Substitutions in a minibinder against an HD domain protein

The target is an HD domain protein from Bacillota.

Target sequence: MTVRERLEAQEDELLSPLAARSRDAKRSHAMEECPFRTKFQRDRDRILHSKSFRRLKHKTQVYIVAGDHYRTRMTHSLEVAQISRTIARGLRLNEDLTEAIALGHDVGHTPFGHAGEAVMAEIIGHFAHNEQSLRMVEILERGGRGLNLTGAVRDGILNHTGKGCRRRSRDASCASPTALPTSATTMTTACARDSSMRATCRAR

Starting binder sequence: MDFEEKVIESFDDPELLSKMREILKNFPNLKSPEDQVEYFFYNVFDFKDELDEEDMEKIKKLLKDYFEKAKQ

A model of the two together, with the target as the first chain:
């Protein structure tokens, strides 16, 4: 039994029946399985090591937090991941899926900050952060090939806020507590909306 | 005249041109003008410190003209 297979078995034993299972996750393109990592752990790693994620460290995208400390968008994404994993653990949802979504949710911000966003909006006529985050990981990474992430991680990145969920406008289920992709989106959204977690997330 | 030719005409620095040509090598993998414009703009960031304000304005104009022509 590989390390991956043991981790998959632990998901079956420990997670809620409503939680996403990494063994059931699907990719757009066939990929050889990792002997050590689940699909969600692999997606987390591919996002963490991406150009798009590394670009979040630049000081032109600094948050002001409580006290005199300044945060980059990279630090913000790590804090969202920490909070989201805490919530996922308490609800027996998949922490690795949640972490991958949190690390990927903000990569669509331009490395030039708001000035760069204005340039892109001028050239192509639109800019939406959640859609741009998905475009970065799905298309623009790796010279146009993308990261080949699982569908569950992609859905979470696209719909991580209630605003980004197009299903809400037509037949919404993004805030539904029963849907697995919605559950991961709800956890990320809850970080931004829950008053008990706002002190940690307000650095946004 | 294609986008690479316009880039070559706009910049005289061989080192900058080399970096821009590396970005352009991946254009065949990018299926839309929107993808190409975004890809070029995001990857120029990797050497933004070697670009002055005039260079950035040239890049903006080149990308805008390319995108507008491609949308016809």
């Amino acid at each position: 039994m590989t390390v991956r297979e043991r981790l998959e078995a632990q998901e079956d034993e420990l997670l809620s029946p409503l939680a996403a299972r990494s063994r059931d996750a699907k990719r757009s393109h066939a990929m050889e399985e990792c002997p050590f990592r689940t699909k969600f752990q692999r997606d987390r790693d591919r996002i963490l090591h991406s150009k798009s994620f590394r670009r979040l460290k630049h000081k032109t995208q600094v948050y002001i937090v409580a006290g005199d400390h300044y945060r980059t968008r990279m630090t913000h994404s790590l804090e969202v991941a920490q909070i989201s994993r805490t919530i996922a653990r308490g609800l027996r949802l998949n922490e690795d899926l949640t972490e991958a979504i949190a690390l990927g949710h903000d990569v669509g911000h331009t490395p030039f900050g708001h000035a760069g966003e204005a340039v892109m909006a001028e050239i192509i006529g639109h800019f939406a952060h959640n859609e741009q985050s998905l475009r970065m990981v799905e298309i623009l990474e790796r010279g146009g090939r993308g990261l080949n992430l699982t569908g569950a991680v992609r859905d979470g990145i696209l719909n991580h806020t209630g605003k980004g969920c197009r299903r809400r406008s037509r037949d919404a289920s993004c805030a539904s507590p029963t849907a697995l992709p919605t559950s991961a989106t709800t956890m990320t959204t809850a970080c931004a909306r829950d008053s008990s977690m706002r002190a940690t997330c307000r650095a946004r | 005249m294609d986008f690479e030719e316009k880039v070559i005409e706009s910049f005289d620095d061989p080192e900058l041109l080399s970096k821009m040509r590396e970005i352009l090598k991946n254009f065949p993998n990018l299926k839309s003008p929107e993808d190409q414009v975004e890809y070029f703009f995001y990857n120029v960031f990797d050497f933004k410190d070697e670009l002055d304000e005039e260079d950035m304005e040239k890049i903006k104009k080149l990308l805008k003209d390319y995108f507008e022509k491609a949308k016809q």

All structures here are predicted, and every binding outcome is computed from their interfaces rather than measured.

1. The first design makes L63->P in helix 4 of the binder, where the leucine only grazes target I123. The predicted verdict is strongly detrimental, and the starting sequence remains the incumbent, the best design so far. No reliable complex emerges. Proline cannot donate a backbone hydrogen bond, so the likely cause is a distorted helix more than the loss of a light contact.

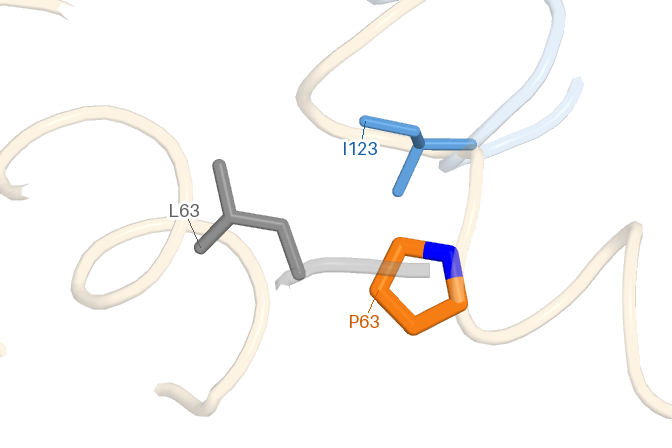
L63->P near target I123, laid onto the earlier design's pose, with the old side chain gray, the new one orange and target residues blue. The close-ups each come from a single predicted structure, whose polar contacts are dashed; only those that persist from model to model count as bonds in the text.

2. This design combines L30->D, D46->I, K64->V and F67->P. Binder L30 lies against target G144, D46 forms salt bridges with target K51 and R55, K64 pairs with target E122, and F67 rests on target I123 and I124. According to the prediction, the variant binds far worse than the incumbent. Its placement is uncertain. Removing charge pairs and putting proline into helix 4 are both plausible causes.

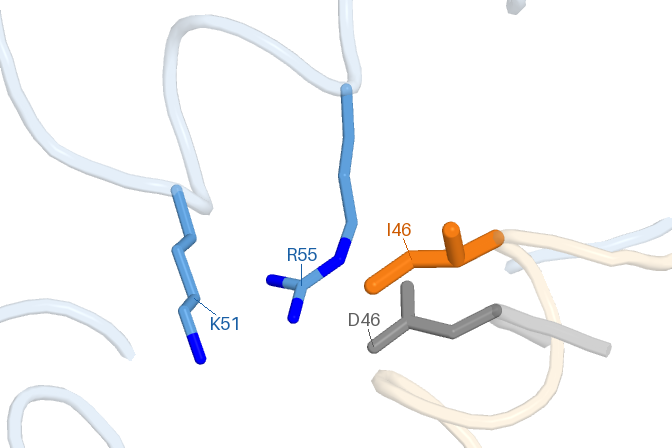
D46->I beside target K51 and R55.

3. Next come E38->A, Y39->F, F41->R and F67->L. Binder E38 touches target M120 and I124 and bonds to Q132 and R135, while Y39 meets target L140 and G143. Binder F41 covers target F112, G116, V119 and M120, and F67 covers target I123 and I124. If these substitutions go ahead, the incumbent is expected to remain the better binder. The model cannot position the variant with confidence. Alanine gives up the polar bonds, and arginine brings charge to a nonpolar patch; either could be costly.

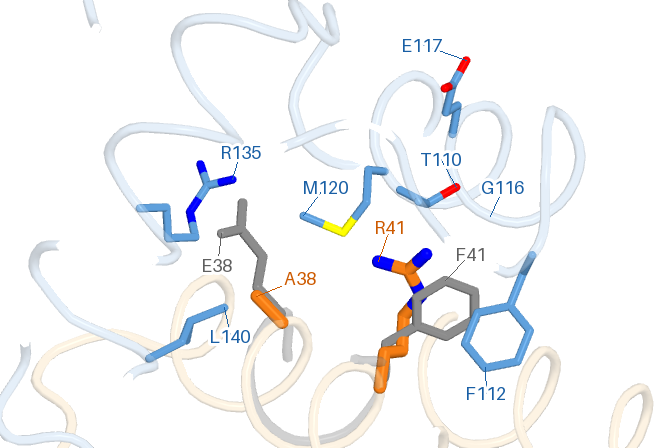
F41->R and E38->A, with target F112, G116, M120 and R135 among the residues drawn.

4. D35->W and Y39->S alter binder helix 3, where D35 pairs with target R135 and Y39 contacts target L140 and G143. Upon these substitutions, the complex is predicted to form much less readily. No dependable binding mode appears, perhaps because a salt bridge and an aromatic contact are surrendered together.

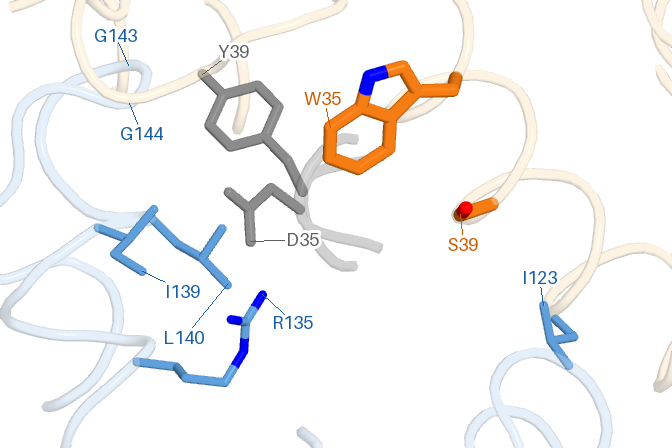
D35->W and Y39->S laid onto the earlier design's pose, near target R135, I139, L140 and G143.

5. This design carries L30->F, E34->R, V37->P and K48->R. The binder's loop residues L30 and K48 touch target G144 and F112, respectively. Binder E34 contacts target I124 and R135 and hydrogen-bonds to H126, while V37 brushes target M120, I123 and I124. Per the model, the combination probably impairs recognition severely. The binder finds no trustworthy position. Proline may disrupt helix 3, which supplies most of the interface, and the new R34 may repel target R135.

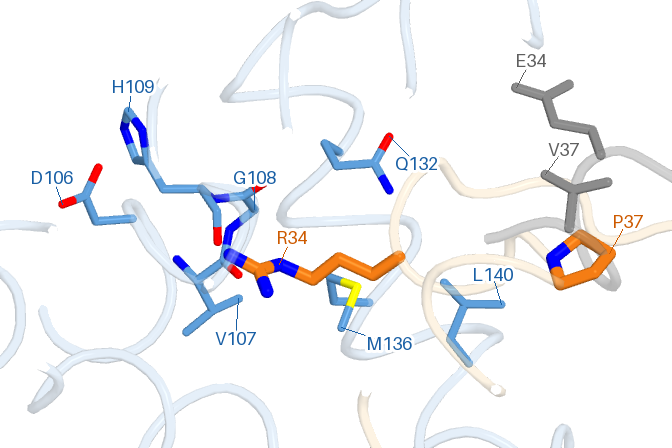
E34->R and V37->P laid onto the earlier design's pose, with target H109, Q132, M136 and L140 among the residues drawn.

6. L63->T revisits the binder leucine at the edge of target I123. The computed verdict is detrimental. Threonine keeps the glancing contact, but binder E34 loses its hydrogen bond to target H126, and binder F41 leaves target G116. Threonine favors helices less than leucine, and proline less still, so the two single substitutions suggest that L63 helps support the binder's fold.

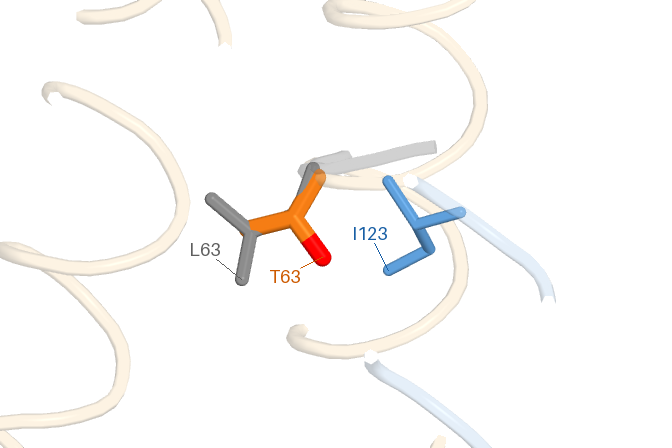
L63->T beside target I123.

7. N26->K, E38->A, F41->M and Y42->K are made together. Binder N26 touches target G143, E38 bonds to target Q132 and R135, and F41 covers the patch around target M120. Binder Y42 contacts target T110, P111 and M136 and hydrogen-bonds to Q132 and the G108 backbone. The variant is predicted to bind far worse than the incumbent. Its orientation is unresolved. Losing two rings and an acid, while adding lysines to face a target with several basic residues, could explain this.

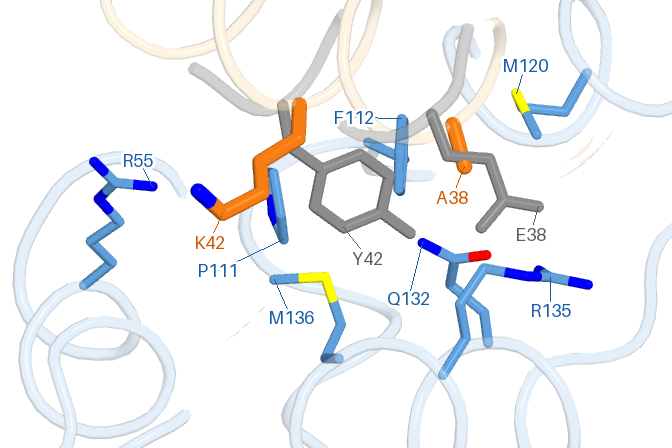
Y42->K and E38->A, with target R55, P111, Q132, R135 and M136 among the residues drawn.

8. K60->P and K64->L change binder helix 4, where K60 lies against target V119 and K64 forms a salt bridge with target E122. If the pair goes ahead, the incumbent is expected to stay the stronger binder. P60 still touches target V119 and L64 reaches target I123, but the salt bridge is gone, as is the hydrogen bond from binder E34 to target H126. The added nonpolar contact apparently cannot offset the lost bonds, strain from proline, or both.

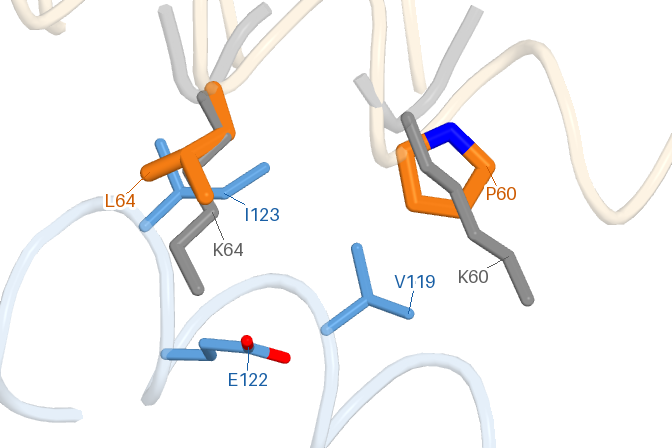
K60->P and K64->L near target V119, E122 and I123.

9. This design pairs E34->M with Y42->E. Binder E34 hydrogen-bonds to target H126, and Y42 to target G108 and Q132. Upon these substitutions, the complex is predicted to form about as readily, and the incumbent stays. M34 keeps the contacts with target I124 and R135. E42 still touches target P111 and M136 and gains a salt bridge and a backbone hydrogen bond with target R55. The new charge pair may compensate for the lost hydrogen bonds.

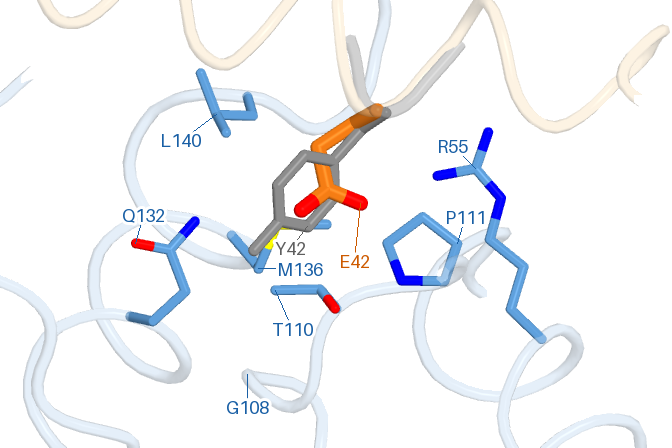
Y42->E, with target R55, G108, P111, Q132 and M136 among the residues drawn.

10. The substitutions are E38->D, Y39->N, F45->M and L63->F. Binder E38 bonds to target Q132 and R135, Y39 meets target L140 and G143, and L63 skirts target I123. Binder F45 nestles against target R55, H58, P111 and F112. Per the model, recognition is probably greatly impaired. No credible arrangement results. Aspartate may be too short to reach the partners of glutamate, but two rings disappear at the same time.

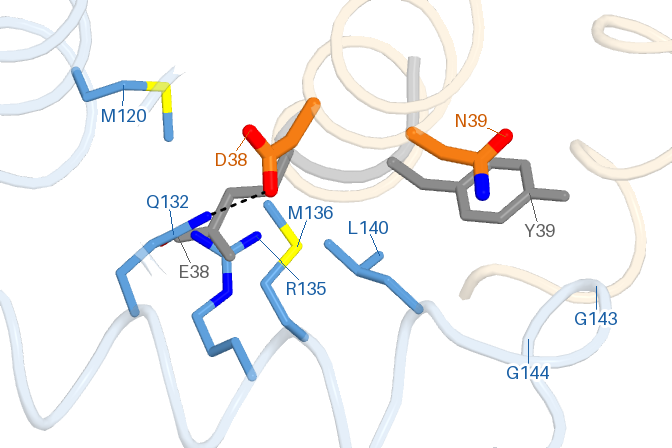
E38->D and Y39->N near target Q132, R135, L140 and G143.

11. This design makes F41->L, M56->F, K64->L and F67->L. Binder F41 and M56 both touch target F112, K64 pairs with target E122, and F67 rests on target I123 and I124. The predicted verdict is strongly detrimental. The binder cannot be placed reliably. All four new residues are nonpolar, which suggests that hydrophobicity alone does not make up for altered shapes and a missing salt bridge.

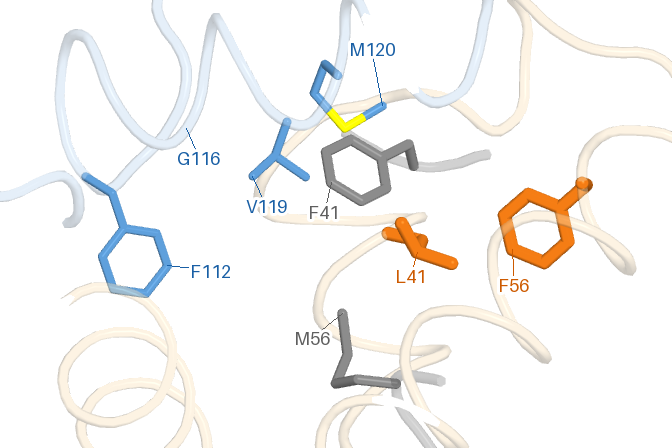
F41->L and M56->F near target F112, G116, V119 and M120.

12. Y42->I removes the binder tyrosine that bonds to target G108 and Q132 and contacts T110, P111 and M136. According to the prediction, the variant binds much like the incumbent, which is retained. Of those partners, isoleucine keeps only target M136, and binder K48 and M56 also leave target F112. The contacts do not explain this tolerance, but together with design 9 it suggests that the tyrosine is dispensable.

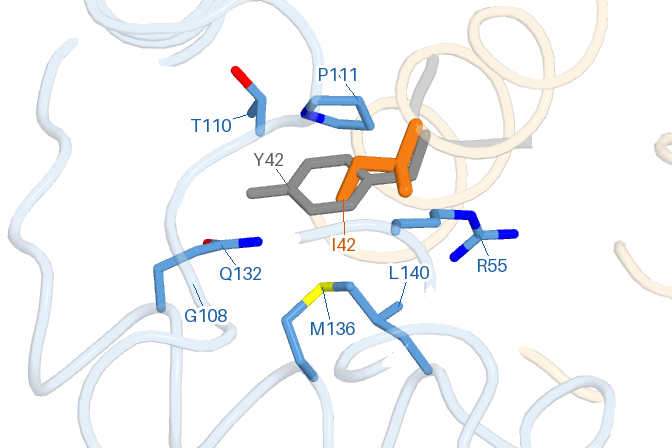
Y42->I, with target G108, T110, P111, Q132 and M136 among the residues drawn.

13. F41->Y and F67->Y add a hydroxyl to two binder rings, the first lying on target F112, G116, V119 and M120, the second on target I123 and I124. If both go ahead, the incumbent is expected to be outperformed, so the variant takes its place. Each tyrosine keeps its predecessor's partners. Binder V37 gains target M120, while binder Y39 leaves target L140 and binder Y42 loses its bond to target G108. Retaining the rings probably preserves the fit, though the source of the gain is unclear.

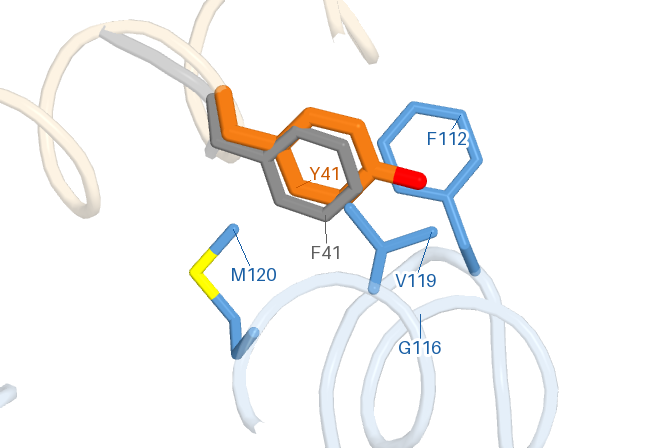
F41->Y against target F112, G116, V119 and M120.

14. E34->Q neutralizes a binder residue that now touches target I124 and hydrogen-bonds to target H126. Upon this substitution, the complex is predicted to form much more readily, and the variant becomes the incumbent. Q34 lies against target I124 and R135 without the H126 bond, and binder Y42 gains contact with target Q132. An amide may be easier to bury beside isoleucine than a carboxylate. Uncharged methionine brought no net gain in design 9, however, albeit alongside another substitution, so charge may be only part of the reason.

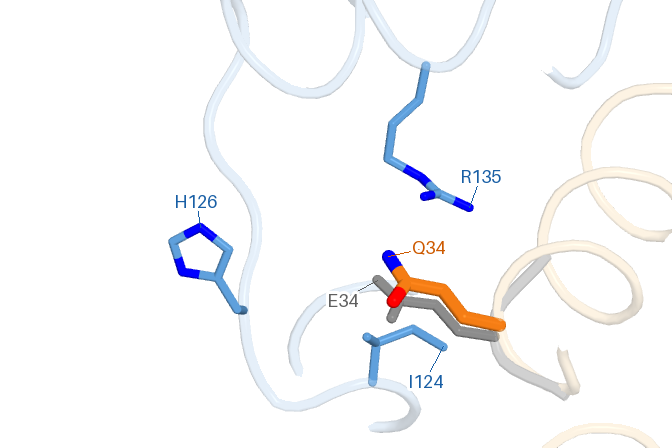
E34->Q near target I124, H126 and R135.

15. This design introduces D35->L, Y41->I, K48->L and K64->R. Binder D35 pairs with target R135 and touches I139, Y41 covers the patch around target M120, K48 meets target F112, and K64 pairs with target E122 and touches I123. Per the model, recognition probably suffers greatly. L48 and R64 preserve the old contacts, but L35 cannot form the salt bridge. I41 picks up target P111 while losing G116 and V119, and binder E38 loses its bond to target Q132. The substitutions at 35 and 41 are the likeliest causes.

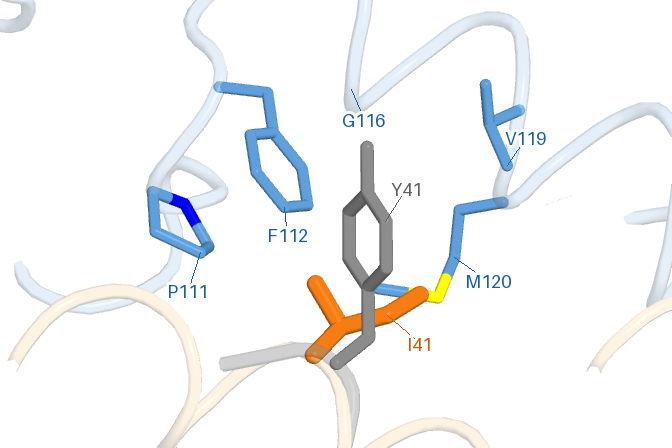
Y41->I near target P111, F112, G116, V119 and M120.

16. Q34->E and Y41->I replace the binder glutamine on target I124 and R135 and the tyrosine on target F112, G116, V119 and M120. The computed verdict is strongly detrimental. E34 retains only target I124, and I41 only target V119 and M120. Binder Y42 also loses target T110, P111 and Q132. Isoleucine probably covers this surface less well than a ring, but reversing the gain of design 14 could account for much of the loss.

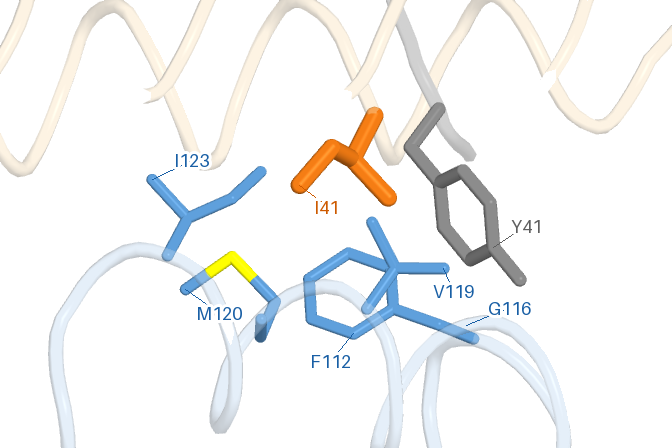
Y41->I near target F112, G116, V119, M120 and I123.

17. E9->K, Y41->F, V44->L and K48->E are combined. Binder E9, in helix 1, has no persistent target contact, whereas Y41 and K48 touch target F112 and V44 only brushes it. The variant is predicted to bind better than the incumbent and replaces it. K9 stays clear of the interface. F41 adds target T110 and P111 to the tyrosine's contacts, and L44 settles against target F112. E48 touches target T60, P111 and F112 and hydrogen-bonds to T60 and the F112 backbone. Fuller enclosure of this target loop is a plausible reason, though no substitution can take the credit alone.

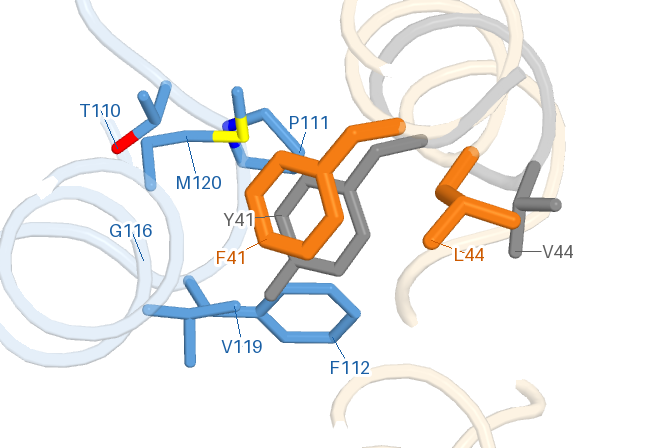
Y41->F and V44->L near target T110, P111, F112, G116, V119 and M120.

18. V37->M and L44->V change binder helix 3, where V37 contacts target I124 and L44 contacts target F112. If they go ahead, the incumbent is expected to remain the better binder. M37 shifts to target M120 and I123, and V44 still touches target F112. Binder K60 and L63 lose target I123, and binder E48 no longer lies against target T60. Methionine may crowd its neighbors, or valine may support the loop contacts less well.

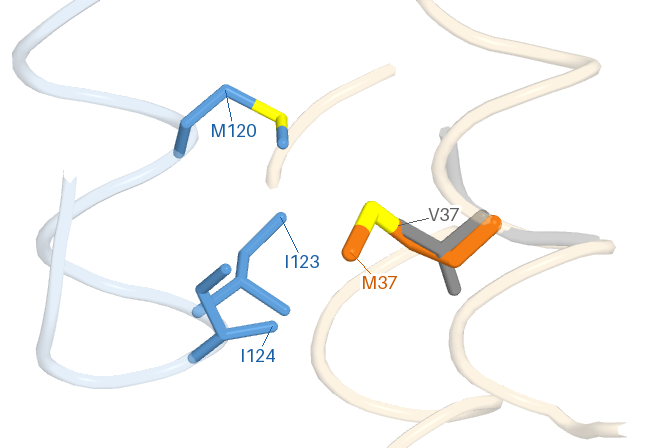
V37->M near target M120, I123 and I124.

The best design overall is design 17. It carries E9->K, E34->Q, V44->L, K48->E and F67->Y, with phenylalanine restored at 41. It is predicted to bind far better than the starting sequence, and its interface is modelled with confidence.

Final binder sequence: MDFEEKVIKSFDDPELLSKMREILKNFPNLKSPQDQVEYFFYNLFDFEDELDEEDMEKIKKLLKDYYEKAKQ

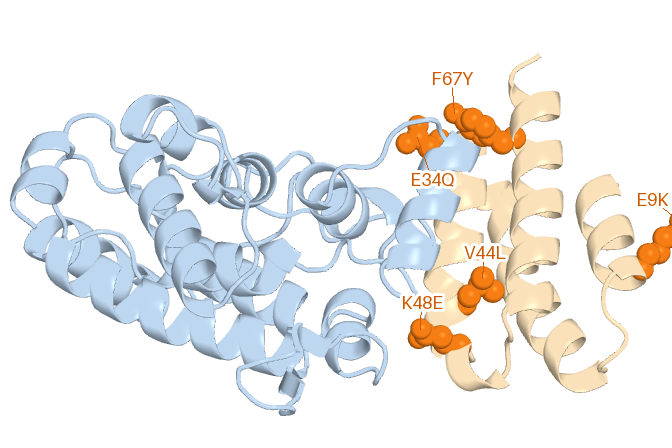
The final complex, with the target pale blue, the binder pale orange and the side chains that differ from the start shown as orange spheres.

The predictions favor a binder whose helix 3 covers the target's nonpolar surface from P111 and F112 to V119 and M120. Binder position 41 appears to need an aromatic ring, since every design without one does worse, although always with other substitutions present. Binder F45, L44 and M56 extend this cover, and V37 and an aromatic residue at 67 continue it toward target I123 and I124.

Around that surface, the favored designs match the target's charges and polar groups. Binder D35 and E38 pair with target R135, binder N43 and D46 engage target K51 and R55, binder K64 pairs with target E122, and binder E48 bonds to target T60 and the F112 backbone. Glutamine at binder position 34 gives the clearest predicted gain from a single substitution, and leucine is preferred at 63. Position 42 is more forgiving than its many contacts suggest, accepting isoleucine and, alongside M34, glutamate.

The predictions disfavor proline in binder helices 3 and 4, and combinations that give up the aromatic cover or trade salt bridges for nonpolar side chains.